The target is a transmembrane protein from Paramecium, or possibly one domain of it.

Target sequence: MINQYIEIIQQLRLIKIEQLLLQKLIYKLANQLRHFQEFRMLKKFNKQTTRIIQSCTQQIKENSLQGPEVIEQIEKTQSFLLTLSYIITGNIKRKLLIQFQLLTFGAISRIQACFDHIKNIINQMEQGKTSTNPQIIS

Starting minibinder sequence: MSEEELYKARGRRYKRQHKELLRRTERRLERAEARGDEEGARRVRESLREYRKQYRIMERYSNR

Predicted starting complex, target first:
Amino acid sequence: MINQYIEIIQQLRLIKIEQLLLQKLIYKLANQLRHFQEFRMLKKFNKQTTRIIQSCTQQIKENSLQGPEVIEQIEKTQSFLLTLSYIITGNIKRKLLIQFQLLTFGAISRIQACFDHIKNIINQMEQGKTSTNPQIIS
Amino acid sequence: MSEEELYKARGRRYKRQHKELLRRTERRLERAEARGDEEGARRVRESLREYRKQYRIMERYSNR
Repeated sequence: MINQYIEIIQQLRLIKIEQLLLQKLIYKLANQLRHFQEFRMLKKFNKQTTRIIQSCTQQIKENSLQGPEVIEQIEKTQSFLLTLSYIITGNIKRKLLIQFQLLTFGAISRIQACFDHIKNIINQMEQGKTSTNPQIIS
Repeated sequence: MSEEELYKARGRRYKRQHKELLRRTERRLERAEARGDEEGARRVRESLREYRKQYRIMERYSNR
């Protein structure tokens, strides 16, 4: 359990680094294109990601991780990222921005991998609880 | 493969991944309702509403 918490915290730190990079890349991309939908999706992603990092870190500090709720929060953030990623793929026709788009896809991919890793850790932790909580087993 | 074809394939993958999230969430709702877990079902319905909204955004961009 302590090793699992440490790995979750490491993944959250990586997400924060990539979140800051993604923000810079999207601002350059969106300002050049004057597309507001990328800004809107980025804002939703940033707000939700900050919420997850703060909430998950505090729950780990208190040894009170609410696994199913954290997974739901992560999946909501992943939905925002998928939508943002899809919007960016639709802008490929502006070849001047292709290099920024490729760097942006890289950052998004690494964030998604971090989120997937956290979800896997949480699922493993919840499986260890199923024999002691019959309401979850059904 | 051209850059355009690669980006189209990437877009199809993102859309498929989002559809899989939708279907998984729908199954989660069915299970919560079958268990009588009303609080859990309400949370899942809220999530599902958000994911459907995001998927509609994706579909609007598909028609461009």

All the structures and outcomes that follow are computed predictions, and none has been tested at the bench.

Our first mutant combines E50K and I57L, and it is predicted to bind far worse than its parent, the starting design. On the binder's second helix, E50 lies against target F80 and I57 against target T83. The mutant cannot be placed on the target with confidence. Reversing the charge at position 50 may be unfavorable near target K44, but leucine also reshapes position 57, and we cannot separate the two.

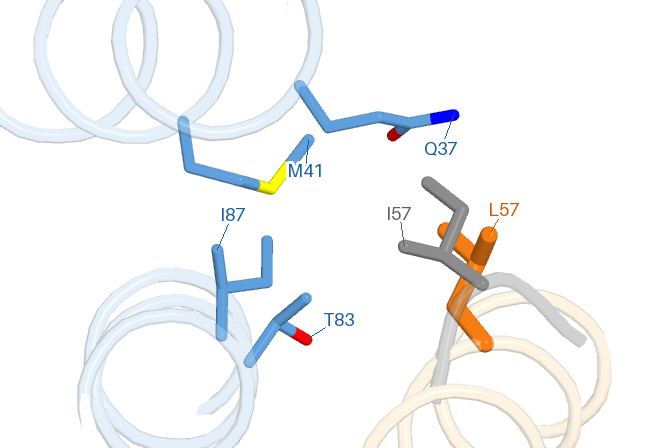
The I57L change with target Q37, M41, T83 and I87, showing the old side chain in gray, the new one in orange and the target's residues in blue. The close-ups each come from a single predicted structure, whose polar contacts are dashed; the text goes by what most predictions agree on, which may be fewer bonds.

Now take L21H, on the first helix. Predicted binding is much weaker. The parent's leucine rests on target E75 and S79, while the histidine mutant has no reliable bound arrangement. Perhaps a flat, polar ring fits poorly where leucine's methyl groups were.

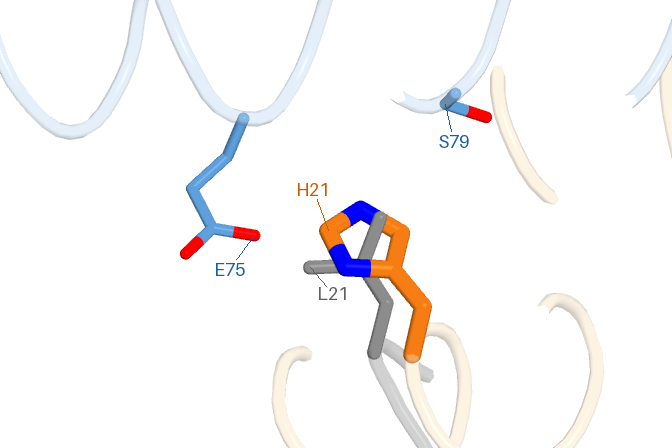
L21H beside target E75 and S79.

At the same position, L21Q is also predicted to be severely damaging. Glutamine is flexible and could in principle hydrogen bond with target E75 or S79, yet again no dependable complex emerges. Polar neighbors, it seems, need not call for a polar partner.

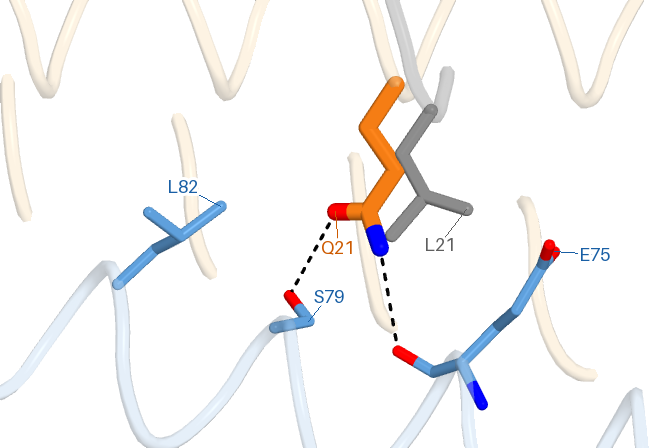
L21Q with target E75, S79 and L82.

The next mutant carries Q17N and R35D, and its predicted affinity is lower. Binder residue 17 touches target L82 with either amide, residue 35 has no lasting target contact in either form, and binder S62 gains packing against target Y86. These contacts do not explain the loss. Both new residues generally favor helices less than the old ones, which may contribute.

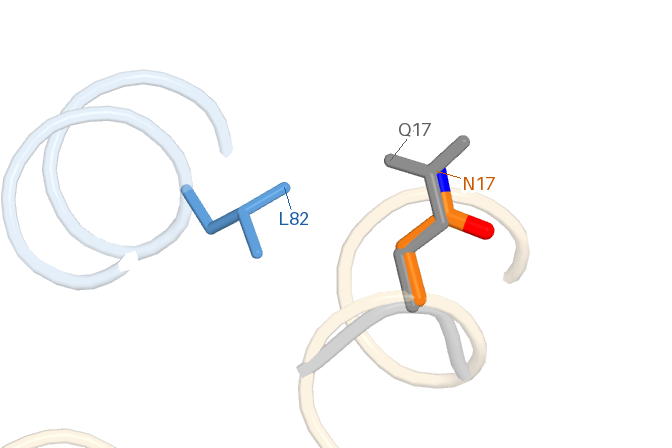
Q17N next to target L82.

With Q54N, on the second helix, the binder is predicted to bind better. The glutamine lies against target F80 and hydrogen bonds to T83. Asparagine, one methylene shorter, packs against both and hydrogen bonds to target S79 instead. Some packing disappears elsewhere, between binder Y7 and target Q101, binder M58 and target L82, and binder Y61 and target Q37. The shorter amide apparently fits this spot well enough to outweigh that, and this mutant becomes the parent.

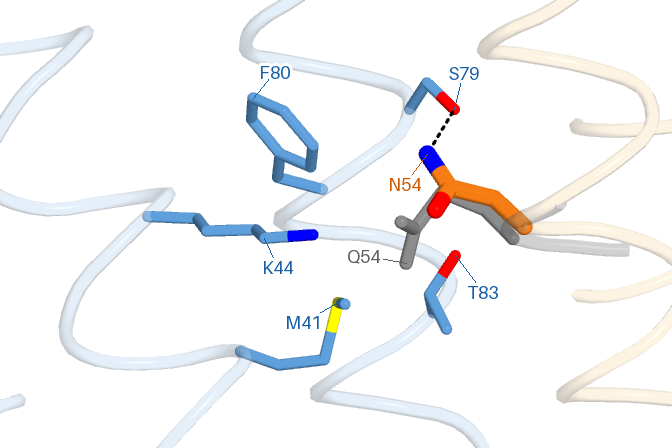
Q54N among target M41, K44, S79, F80 and T83.

K8F is predicted to be tolerated, leaving binding about level. The lysine, early in the first helix, has no consistent partner on the target, whereas phenylalanine reaches I92 in a target loop. That is a sensible hydrophobic pairing, but an added contact need not bring a gain. We keep the parent.

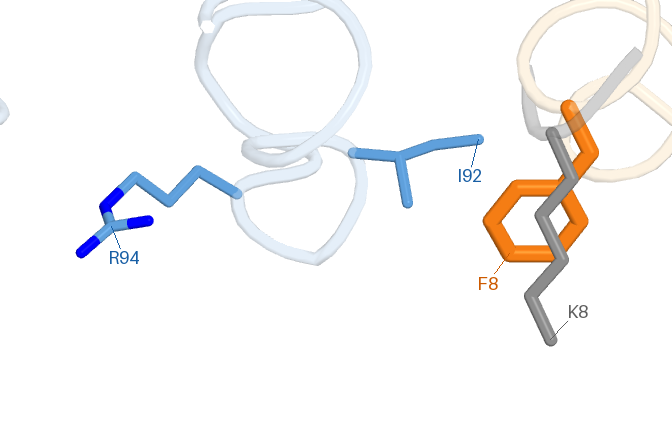
K8F near target I92 and R94.

Back at position 21, we try L21I, and predicted affinity drops sharply. The leucine's fit against target E75 and S79 gives way to a complex too uncertain to interpret. Isoleucine is just as large and about as hydrophobic, but it branches closer to the backbone. Together with histidine and glutamine, this suggests that the site needs leucine's particular shape.

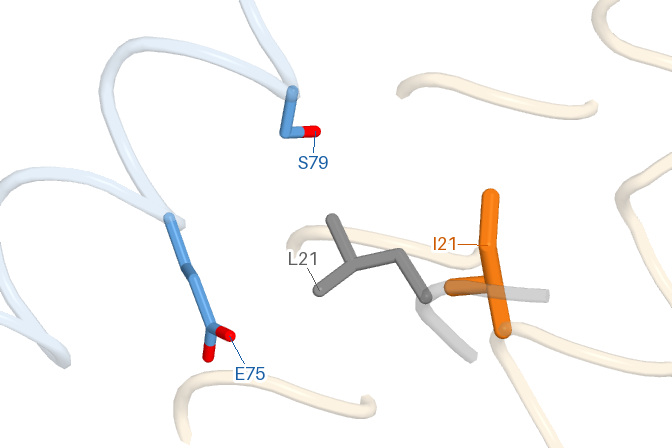
L21I, laid onto the parent's pose, with target E75 and S79.

For G11R with R24I, predicted binding is essentially unchanged. Binder G11 only grazes target Y86 and T89, while arginine lies along Y86, T89 and G90. At position 24, isoleucine gives up a salt bridge to target E75 but also removes a positive charge near target K119. Meanwhile target T89 gains binder Y7 as a partner and loses binder Y14. Gains and losses may cancel, and neither change is kept.

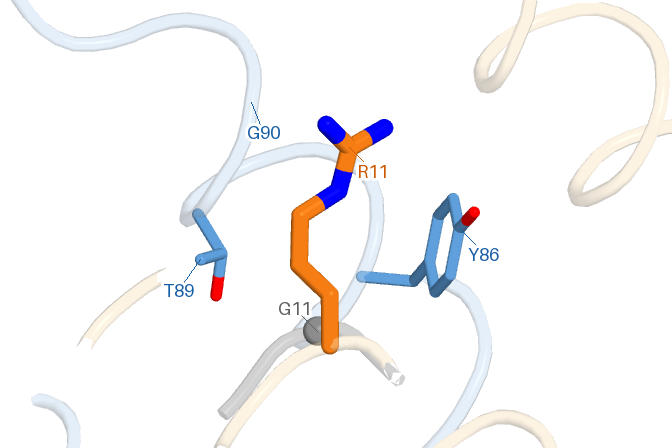
G11R with target Y86, T89 and G90.

Next come Y7K and V44F, a pair predicted to be advantageous. Binder Y7 hydrogen bonds to target Q101 and rests on F105. Lysine instead runs along target T89 and G90 and hydrogen bonds to the backbone of I92, where a loop can offer its amine a free carbonyl. On the second helix, V44 has no regular target contact, but the larger phenylalanine reaches target E72.

Binder I57 also picks up target I87 and binder Y61 regains target Q37, while binder Y14 loses target T89. Either change, or both, could account for the improvement. We carry both forward with Q54N as the new parent.

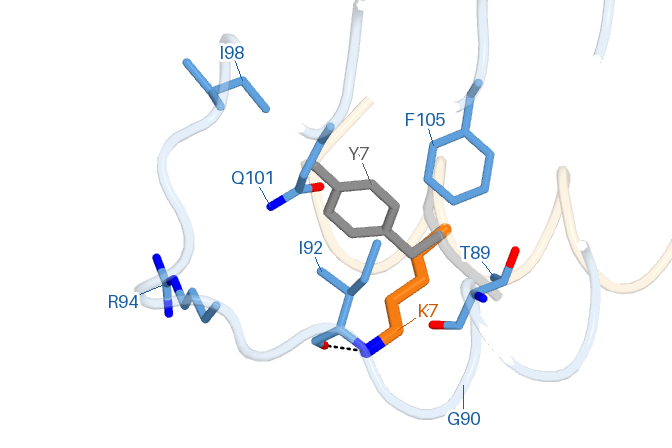
Y7K with target T89, G90, I92, R94, I98, Q101 and F105.

The mutant with R10H and E50R is predicted to bind far worse. In this parent, binder R10 lies against target F105, and binder E50 forms a salt bridge with target K44 while resting on F80. The mutant has no trustworthy placement. Arginine at 50 would turn attraction into repulsion, echoing the earlier lysine, though the shorter side chain at 10 could matter too.

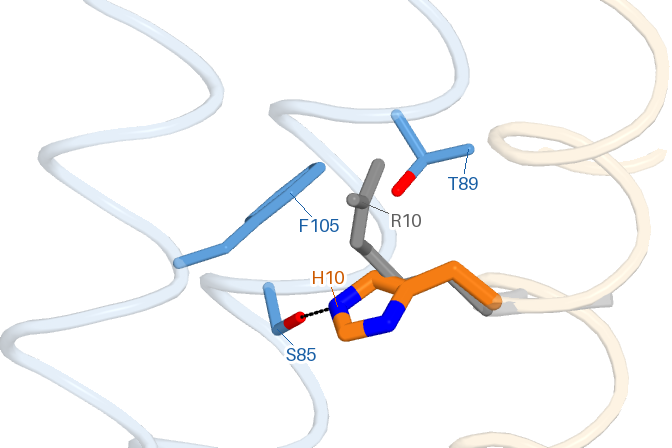
R10H with target S85, T89 and F105.

R24K on its own leaves predicted affinity about where it was. Lysine keeps the salt bridge to target E75 and remains near the like charge of target K119. Either basic side chain seems to serve, and the parent stays.

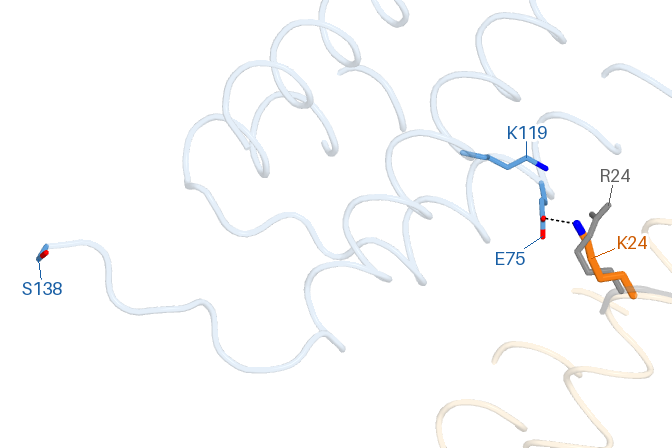
R24K with target E75, K119 and S138.

Combining R10E and H18W is predicted to be highly damaging. The parent has R10 against target F105, and its H18 hydrogen bonds to target S79 while packing against S79 and L82. No convincing complex is found for the mutant. Tryptophan may be too bulky for the histidine's place, and glutamate may suit an aromatic face less well than arginine, but neither change is isolated.

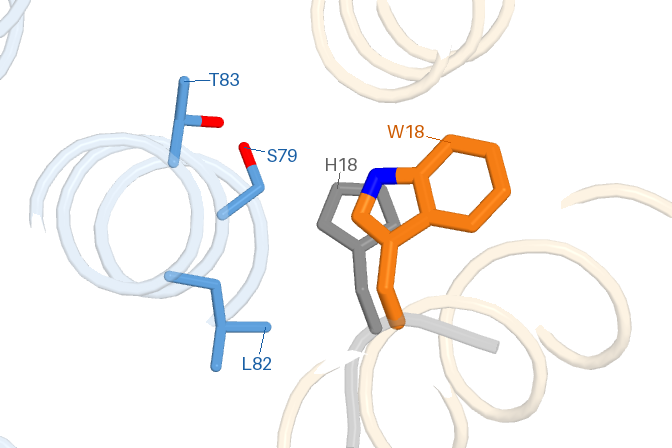
H18W with target S79, L82 and T83.

With Y14M, predicted binding is far weaker. This tyrosine on the first helix spans target L82, S85, Y86, F105 and I108. Methionine retains L82, S85 and Y86 but loses F105 and I108. Since this is a single change, the inference is fairly direct: the broad ring ties together a largely hydrophobic patch that a slender chain cannot cover.

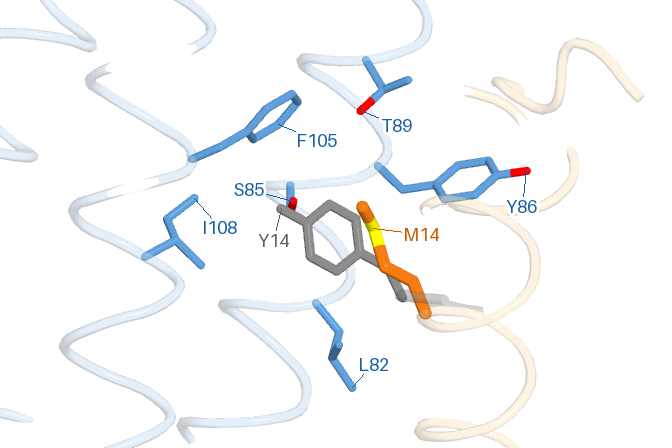
Y14M among target L82, S85, Y86, T89, F105 and I108.

Now we pair L21D with Y61F, and predicted affinity is much lower. Where leucine sat against target E75 and S79, aspartate only brushes S79 and L82, and it brings a negative charge toward E75. Phenylalanine at 61 keeps target Y86 and I87 but, lacking the hydroxyl, loses Q37.

Binder R24 gains packing on target E75, but binder Y14 loses target F105, binder K15 loses target Y86, and binder H18 no longer hydrogen bonds to target S79. The earlier results make position 21 the natural suspect, without clearing Y61F.

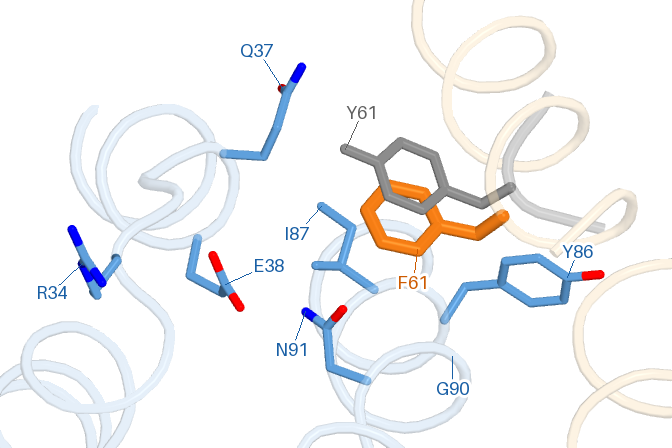
Y61F with target R34, Q37, E38, Y86, I87, G90 and N91.

The Q17V and Y51Q mutant is predicted to bind much worse. Valine at 17 still touches target L82. Binder Y51, however, covers target E75, K76 and S79 and hydrogen bonds to the K76 backbone, and glutamine keeps only the S79 contact.

The surrounding interface shifts too. Binder L21, R24 and R28 gain packing on target Q78, E75 and E72 respectively, while binder R10, K15 and N54 lose it on target F105, Y86 and T83. Losing the tyrosine is the likelier cause, although valine may contribute.

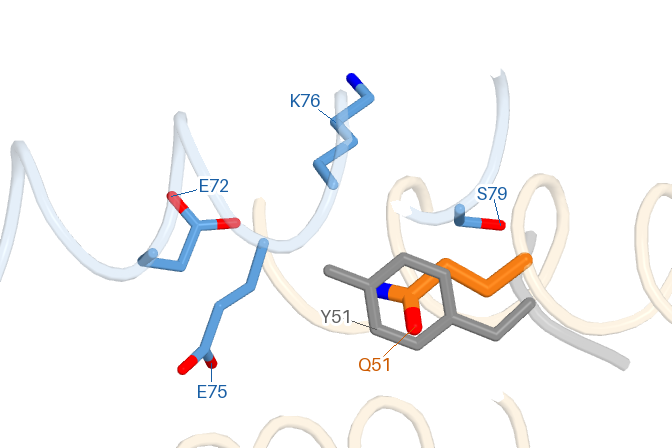
Y51Q with target E72, E75, K76 and S79.

Put R10Y together with R24K, and predicted binding is weaker. Tyrosine at 10 still meets target F105, lysine at 24 keeps the bridge to target E75 near K119, and binder Y14 gains target T89. Because R24K alone made little difference in this same parent, R10Y is probably responsible, though the contacts do not show why.

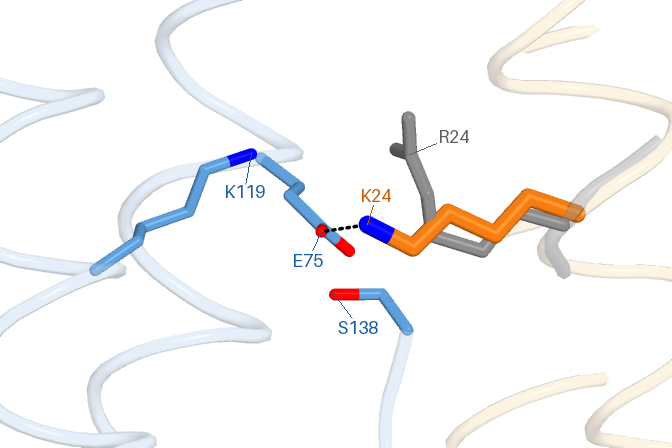
R24K with target E75, K119 and S138.

K7P with R60H is predicted to be tolerated. Proline gives up the lysine's packing along target T89 and G90 and its hydrogen bond to the I92 backbone, only skimming T89 and I92. Binder R60 hardly reaches target Q37, and histidine makes no persistent contact. The lysine's interactions therefore look dispensable, which hints that V44F, or simply removing Y7, drove the earlier gain. The parent is retained.

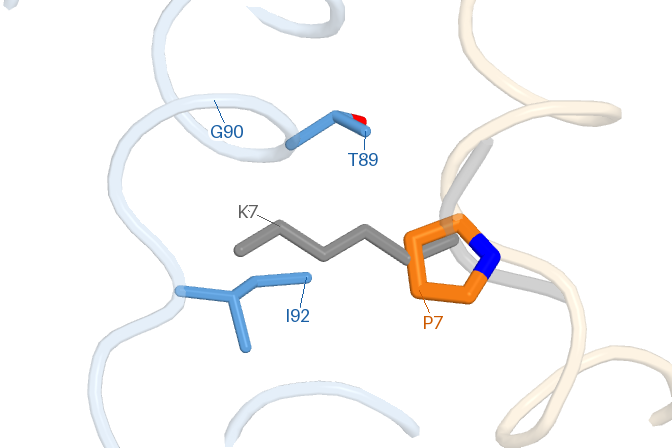
K7P with target T89, G90 and I92.

For G11T with E50V, predicted affinity is far lower. Binder G11 sits just within reach of target Y86 and T89, and binder E50 pairs with target K44 and rests on F80. The mutant's position on the target is uncertain. Valine cannot form that salt bridge, and threonine may crowd position 11 by branching near the backbone, although the larger arginine was accommodated there. We cannot assign the loss to either alone.

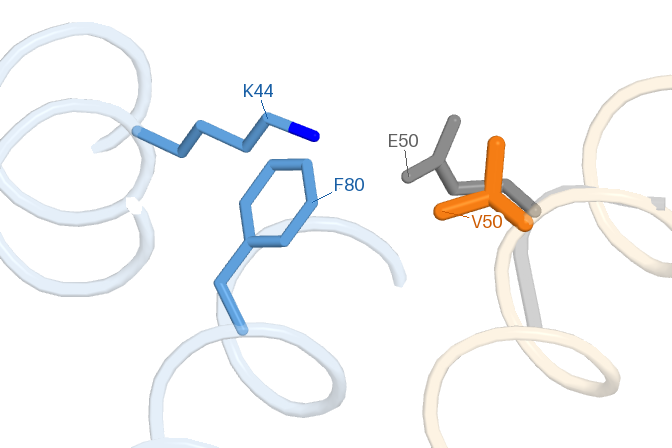
E50V, laid onto the parent's pose, with target K44 and F80.

The best design, then, carries Y7K, V44F and Q54N. It has a confidently modelled interface and is predicted to bind far better than the starting design.

Final sequence: MSEEELKKARGRRYKRQHKELLRRTERRLERAEARGDEEGARRFRESLREYRKNYRIMERYSNR

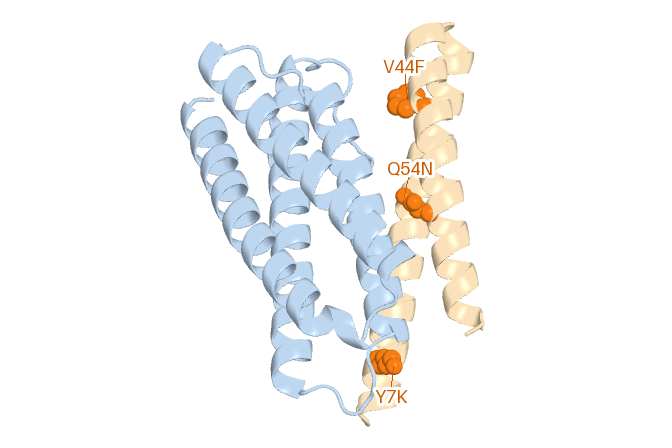
The whole final complex, with the target in pale blue, the binder in pale orange and the side chains that differ from the start as orange spheres.

So what does this target want? The predictions favor two helices lying along its helical stretch from E72 to G90. The clearest preferences on the binder are a broad aromatic ring at 14, reaching from target L82 to F105 and I108, leucine at 21 against target E75 and S79, and a short amide at 54 that hydrogen bonds to target S79.

With less certainty, because their changes came in pairs, the predictions favor keeping R10 against target F105, H18 and Y51 around target S79, and the acidic E50 opposite target K44. Binder I57, M58 and Y61 supply hydrophobic cover over target T83, Y86 and I87, and the combination of K7 and F44 is worth retaining. Binder positions 7, 8, 24 and 60 appear more forgiving.

The changes to avoid, on these predictions, are polar or beta-branched residues at 21, a slimmer side chain at 14 and probably 51, and most likely a bulky ring at 18 or the loss of the negative charge at 50.